# Tuning a minibinder against a DUF2384 domain

The target is a DUF2384 domain-containing protein from Betaproteobacteria.

Target sequence: MTIIVKSTQKHLEGFTQWKTRLVKANPGARIKIVREGAHPAVLVTASEHFGIPRNLFARLLGISPATSERKIKAGILLGQTETERLERIALIENEAERVFGTPNMARDWLTKNNTALGATPLSMMDTETGAGEVRKVLSSIAYGGAV

Starting binder: MSPEERAFMRELMRRGREALRRLGPFSPEEERYYVSYLYRVGRLGYDDLDDAIRALREYVRAYRRR

Computed backbone of the complex, before any changes:
């Protein structure tokens, strides 16, 4: 049994590649990607990317840590709900990249407490309402504060 | 704006202009663009002065590569 064999399979899509695919996709293709469900490697690499322990990141996506670990071990695709939350996070991070100019600054912003929001932006994205507030802040930074 | 937030913004703008001088020179138009960005980042983006200044520096570098 070799984990090295699995880690050398360069065809496993990570969060960054998955995000890029979503961003470049037209709406129909994006819907199809989400309906298929993300491979658990996307969850694992997203957790690493944001520096969030996997159990906490799974809860952010709306899946129990136990279920998440079973899917990771077995290579079972994430459900549509979990994948939709991953999509939301990916698209908002892409928006933040445009606002802050670099991927590193966008990730940094998403994971640090923000007084205007009263939380870390990432932690608010488990709901549509929270994600909406994050997007409003990004828009205000990009274009000046609308009331 | 609270007195604490006003103090933060005042110091941010002072340090931000110093950072821009070191990164420059810039045209007056470029400087206004970056100062406007710094202001919005300070108001909405970051709670920490060092983080906001780092954001400005990274933004300037990214913009210049376009």
């Amino acid at each position: 049994m070799t984990i090295i064999v699995k880690s050398t399979q360069k065809h496993l899509e990570g969060f960054t590649q998955w995000k890029t695919r979503l961003v470049k996709a037209n709406p129909g293709a994006r819907i199809k990607i989400v309906r298929e469900g993300a491979h658990p490697a996307v969850l694992v690499t997203a957790s690493e990317h944001f520096g969030i322990p996997r159990n906490l990141f799974a809860r952010l996506l709306g899946i129990s840590p136990a279920t998440s670990e079973r899917k990771i071990k077995a290579g079972i695709l994430l459900g549509q709900t979990e994948t939709e939350r991953l999509e939301r996070i990916a698209l908002i991070e892409n928006e933040a990249e445009r606002v802050f100019g670099t991927p590193n600054m966008a990730r940094d912003w998403l994971t640090k407490n923000n007084t205007a929001l009263g939380a870390t932006p990432l932690s608010m994205m488990d709901t549509e309402t929270g994600a909406g507030e994050v997007r409003k802040v990004l828009s205000s930074i990009a274009y000046g504060g609308a009331v | 704006m609270s007195p604490e937030e006003r103090a933060f913004m005042r110091e941010l703008m002072r340090r931000g202009r110093e950072a821009l001088r070191r990164l420059g020179p810039f045209s007056p138009e470029e400087e206004r663009y970056y100062v406007s960005y710094l202001y919005r980042v300070g108001r909405l983006g970051y709670d920490d002065l060092d983080d906001a200044i780092r954001a400005l520096r990274e933004y300037v570098r990214a913009y210049r590569r376009r």

Every structure and binding outcome here is predicted, and none has been measured.

## Along binder helix 2

Round 1 makes the substitution Y37F, and predicted affinity is lower. Binder Tyr37 hydrogen-bonds to the backbone of target Val99. Phenylalanine keeps the ring but lacks the hydroxyl for that bond, a likely cause, although the variant cannot be placed reliably. The starting design remains the parent, the best design so far.

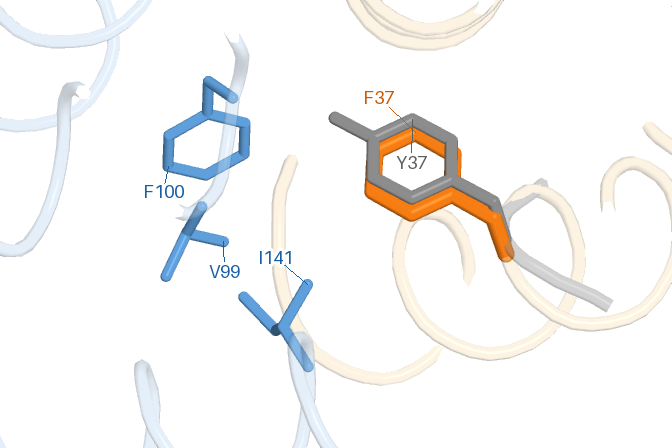
Y37F near target Val99, Phe100 and Ile141, with the old side chain gray, the new one orange and target residues blue. Throughout, dashed lines are the polar contacts of just the one model drawn; the text follows the consensus of the predictions, so the two can differ.

In round 2, G45M is strongly disfavored by the calculation. Gly45 ends helix 2, where its backbone hydrogen-bonds to target Trp109 and Asn114. The variant has no dependable pose, but so close an approach probably leaves no room for methionine.

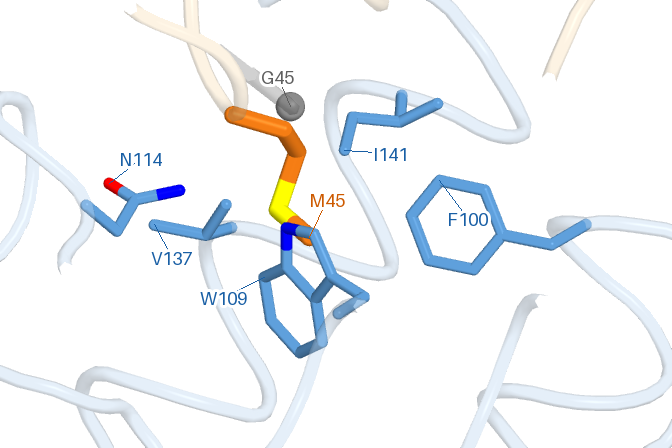
G45M laid onto the parent's pose, near target Phe100, Trp109 and Asn114.

Round 3 tries R40V, which underperforms in silico. Binder Arg40 hydrogen-bonds to the backbone of target Ile141 and rests against Ile141 and Gly144. The variant docks differently, with valine touching target Asn114, Ala116, Leu117 and Val137. A short, nonpolar side chain apparently cannot hold the original arrangement.

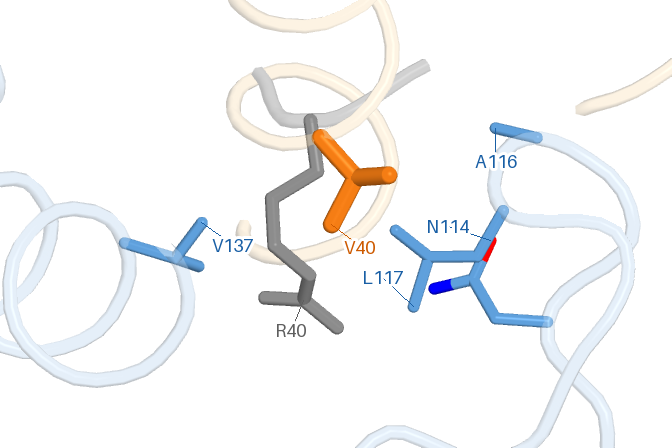
R40V with the old binder laid onto the new pose, near target Asn114, Ala116, Leu117 and Val137.

With L44E, the round 4 design is expected to be a much weaker binder. Leu44 lies against target Ser140 and Ile141 and makes a backbone hydrogen bond to Asn114. The variant's placement is uncertain, but burying a carboxylate against isoleucine is probably costly.

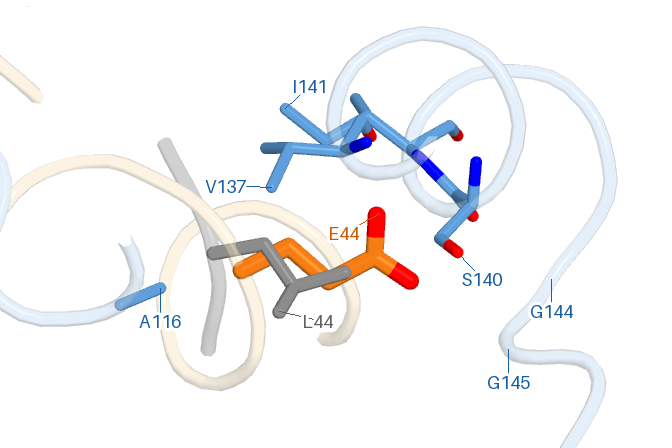
L44E laid onto the parent's pose, near target Val137, Ser140 and Ile141.

Round 5 introduces R40T, and predicted affinity is far lower. No trustworthy complex emerges. Threonine can hydrogen-bond, but is presumably too short to reach the backbone of target Ile141 as arginine does.

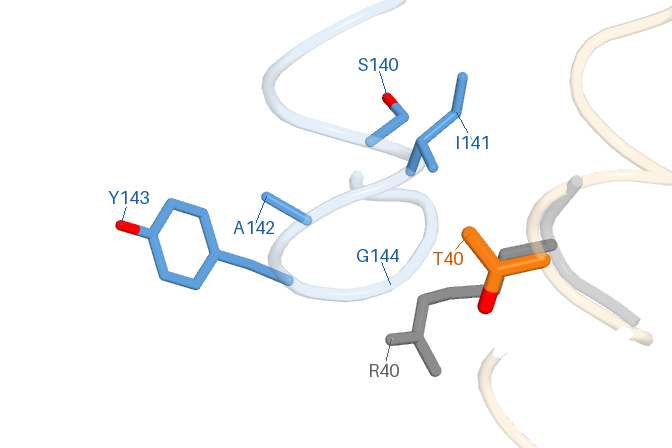
R40T laid onto the parent's pose, near target Ser140, Ile141 and Gly144.

In round 6, L44Y outperforms the parent in silico and is carried forward. Tyr44 keeps leucine's backbone bond to target Asn114 and its packing against Ser140 and Ile141, while binder Tyr46 loses its hydrogen bond and packing with target Met105. The contacts alone do not explain the gain. A broad, uncharged ring may cover this surface better than leucine while avoiding glutamate's charge.

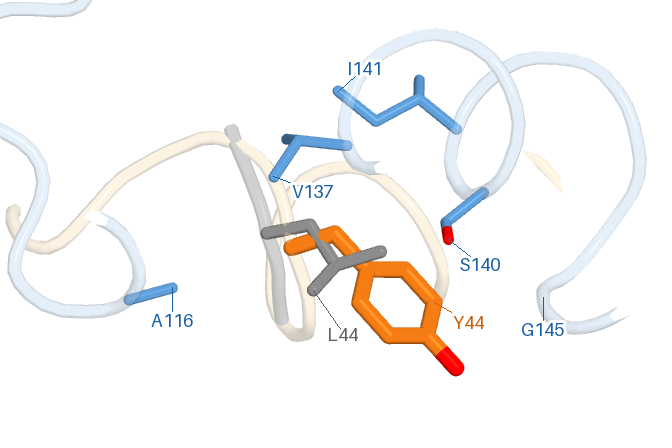
L44Y near target Ala116, Val137, Ser140 and Ile141.

Round 7 adds V35L, and predicted affinity is far higher. Neither valine nor leucine at this helix 2 position touches the target consistently. Elsewhere, binder Tyr46 regains its packing against target Met105 and adds hydrogen bonds to Asp108 and the Trp109 backbone. Leucine suits a helix better than β-branched valine, so it may act indirectly by settling the binder's fold. The parent is now V35L/L44Y.

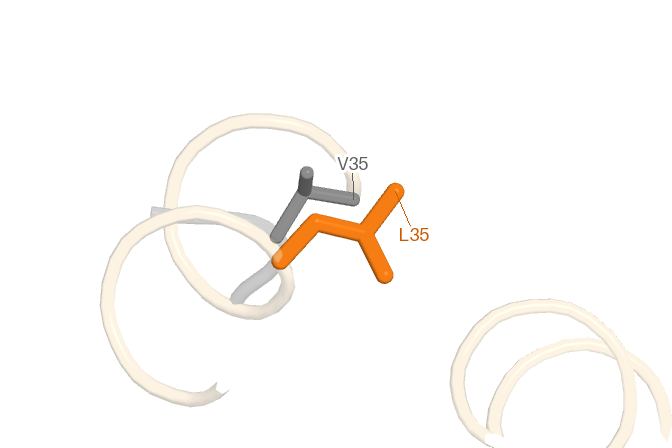
V35L, with no target residue close enough to be drawn.

## The binder's loop and helix 3

Round 8 tests Y46M, which is predicted to be very harmful. In the loop after helix 2, Tyr46 nestles against target Phe100, Met105 and Trp109 and hydrogen-bonds to Asp108 and the Trp109 backbone. Methionine keeps only the Phe100 and Trp109 packing, and binder Tyr44 also loses its hold on target Asn114 and Ile141. Hydrophobicity alone seems insufficient here.

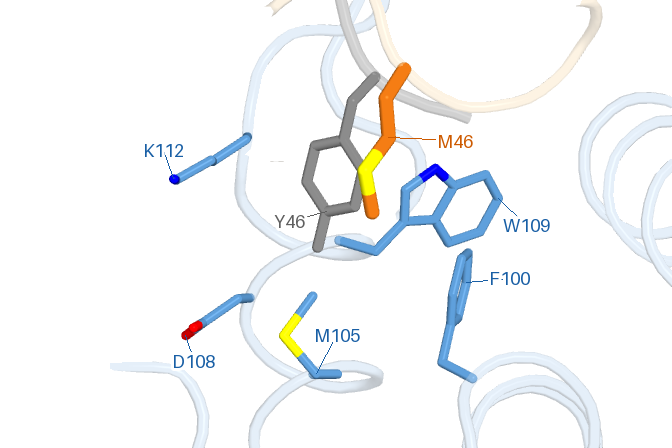
Y46M near target Phe100, Met105, Asp108 and Trp109.

The calculation strongly disfavors A55L in round 9. Ala55, on helix 3, only grazes target Phe100 and Met105. Leucine packs against both, but binder Tyr46 loses those same contacts. The larger side chain appears to displace a more valuable neighbor, so a new contact need not be a net gain.

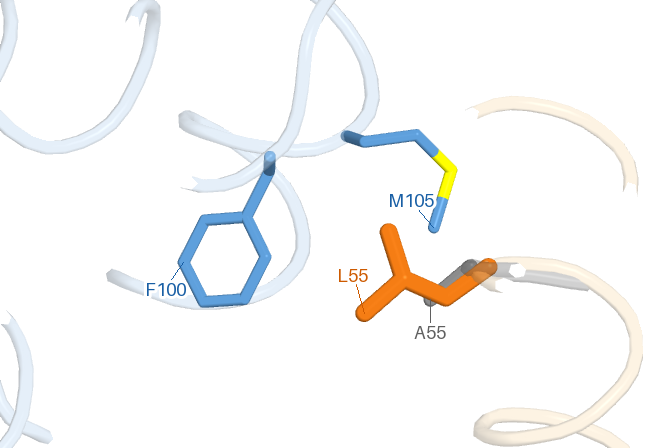
A55L beside target Phe100 and Met105.

In round 10, R54Y underperforms by a wide margin in silico. Arg54, also on helix 3, lies against target Met105 and forms a salt bridge with Asp108, despite the nearby positive charge of target Lys112. The variant's binding mode is unresolved, but neutral tyrosine cannot supply the salt bridge, which may explain the loss.

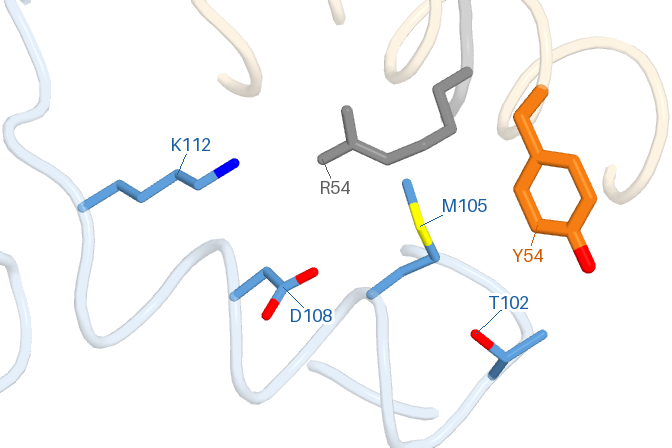
R54Y near target Met105, Asp108 and Lys112.

Round 11 reverses a loop charge with D47K, and predicted affinity is much lower. Binder Asp47 touches target Asn114 and Thr115 and hydrogen-bonds to both the side chain and backbone of Thr115. No convincing pose is found. Lysine, a long hydrogen-bond donor, is plausibly a poor replacement for a compact acceptor.

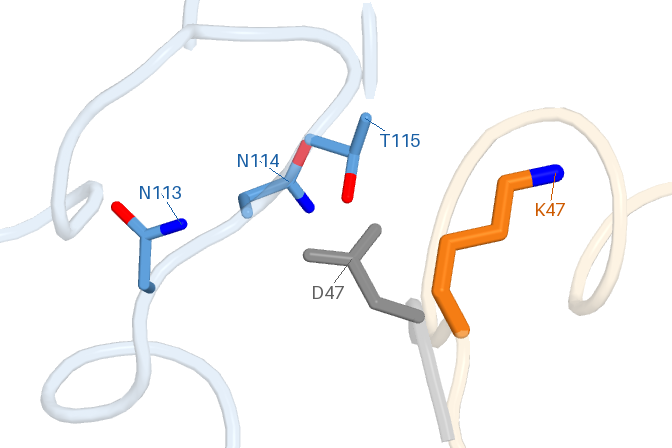
D47K near target Asn113, Asn114 and Thr115.

## The contact face of binder helix 2

R40Q, in round 12, is expected to give a far weaker binder. The parent's Arg40 still bonds to the backbone of target Ile141, near the end of a helix, while the variant's position is in doubt. Valine, threonine and glutamine are all shorter and neutral, suggesting that arginine's reach, its charge or both matter.

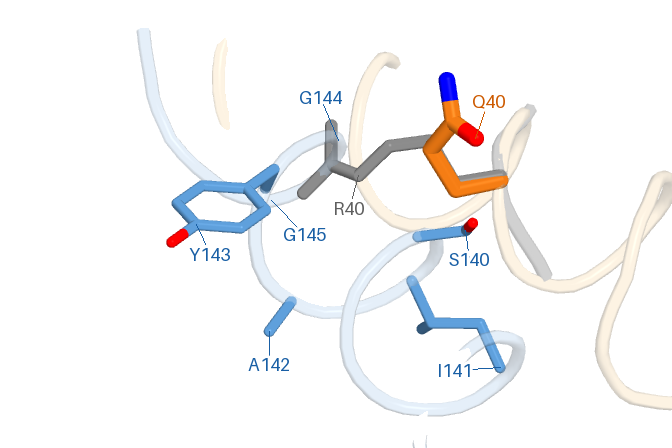
R40Q near target Ser140, Ile141 and Gly144.

Round 13 makes G45L, which is predicted to be severely harmful. Glycine's backbone bonds to target Trp109 and Asn114 cannot be checked in the variant, which lacks a reliable model. As with methionine, crowding is a likely cause, though this helix end may also need a backbone shape that glycine adopts most easily.

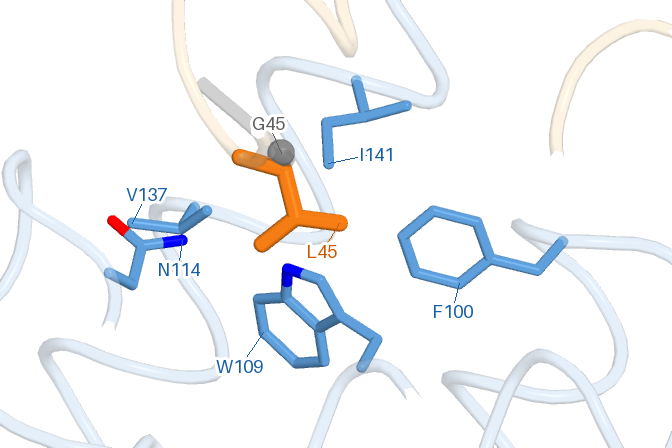
G45L laid onto the parent's pose, near target Phe100, Trp109 and Asn114.

Round 14 repeats Y37F, now on the V35L/L44Y parent, and predicted affinity is again lower. This time there is a pose to read: Phe37 leans on target Phe100, and the hydrogen bond to the Val99 backbone is gone. Ring packing apparently does not repay the loss of the hydroxyl.

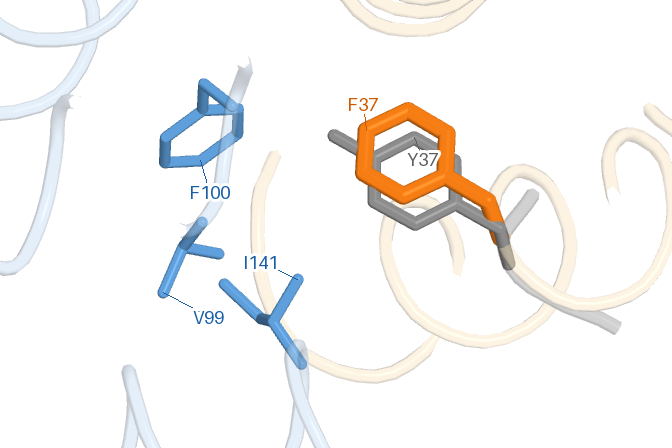
Y37F near target Val99, Phe100 and Ile141.

## Around target Met105, Asp108 and Lys112

In round 15, D51W is heavily disfavored by the calculation. Asp51, on helix 3, touches target Lys112 and forms a salt bridge with it, though it sits near the like-charged Asp108. Tryptophan trades that bridge for packing against target Phe100, Met105, Asp108 and Trp109.

Other contacts appear too: binder Arg40 bonds to the backbone of target Ser140, and binder Tyr46 and Glu58 touch target Lys112 and Thr102, respectively. However, Tyr46 leaves target Phe100 and Met105, and binder Gly45 loses its bond to target Trp109. As with A55L, added bulk seems to compete for the surface Tyr46 occupies.

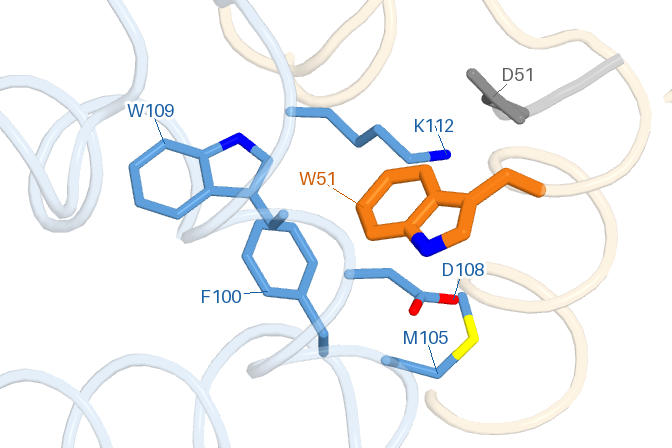
D51W near target Phe100, Met105, Asp108, Trp109 and Lys112.

Round 16 brings R54E, and the design is expected to be a much weaker binder. Its geometry is uncertain, but glutamate would turn the salt bridge with target Asp108 into a repulsion, and any attraction to target Lys112 seems not to compensate. Together with R54Y, this suggests that position 54 needs its positive charge.

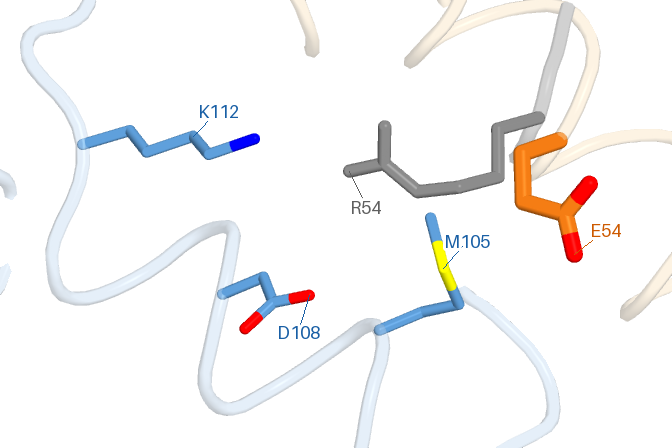
R54E near target Met105, Asp108 and Lys112.

In round 17, Y46Q greatly underperforms in silico. The prediction does not settle on a binding mode. Glutamine offers hydrogen-bonding groups, but probably cannot replace the ring that lies against target Phe100, Met105 and Trp109.

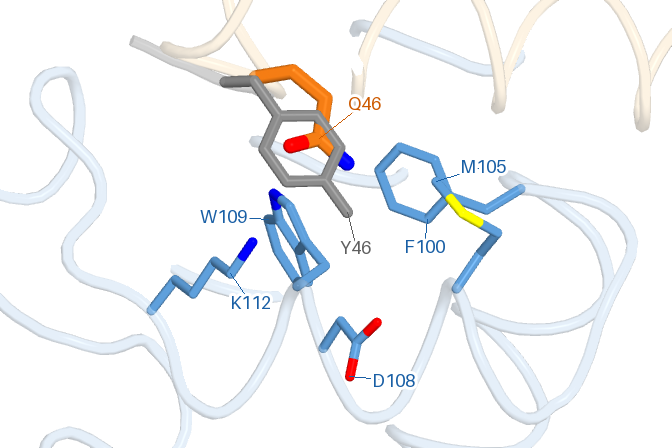
Y46Q near target Phe100, Met105, Asp108 and Trp109.

Round 18 tries Y46R, and predicted affinity is far lower. Arginine could in principle pair with target Asp108, as tyrosine's hydroxyl does, but no credible pose supports that. The methionine, glutamine and arginine results together suggest that this site favors an aromatic ring combined with a hydrogen-bonding group.

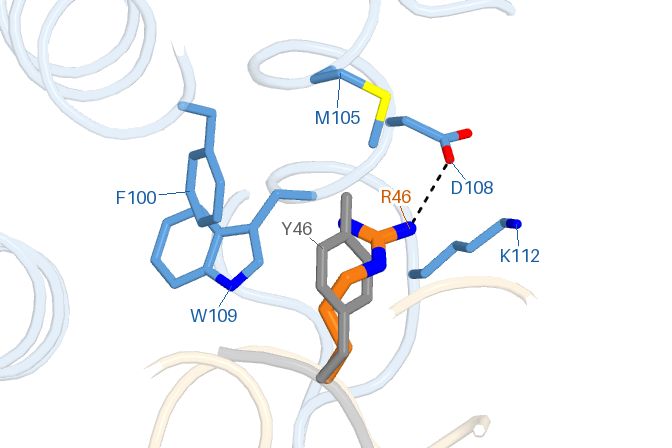
Y46R near target Phe100, Asp108, Trp109 and Lys112.

## The whole interface

The best design is V35L/L44Y, from round 7. It is expected to be a much stronger binder than the starting design, and its interface is modelled with confidence.

Final binder: MSPEERAFMRELMRRGREALRRLGPFSPEEERYYLSYLYRVGRYGYDDLDDAIRALREYVRAYRRR

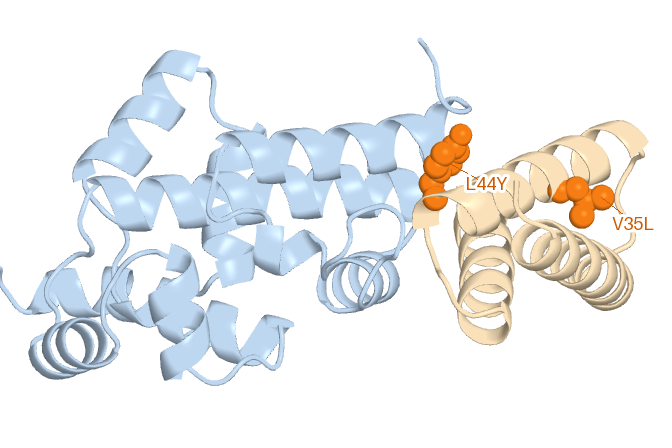
The final complex, with the target pale blue, the binder pale orange and the V35L/L44Y side chains as orange spheres.

The predictions favor an interface built around the end of binder helix 2 and the following loop. They call for glycine at 45, close to target Trp109 and Asn114, and tyrosine at 46, against target Phe100, Met105 and Trp109 and bonded to Asp108. Position 47 suits a short acceptor, aspartate, facing target Thr115.

Along helix 2, they favor the Tyr37 hydroxyl and the long, positive Arg40, both bonding to the target's backbone. Position 44 suits a large, uncharged side chain, with tyrosine preferred to leucine, and leucine at 35 is predicted to be helpful without steady target contact. On helix 3, binder Asp51 and Arg54 complement target Lys112 and Asp108, respectively.

The calculations argue against bulk at 45, shorter neutral residues at 40, negative charge at 44, and charge reversal at 47 or 54. They also disfavor large side chains at 51 or 55, which gain contacts of their own while Tyr46 loses its place on target Phe100 and Met105.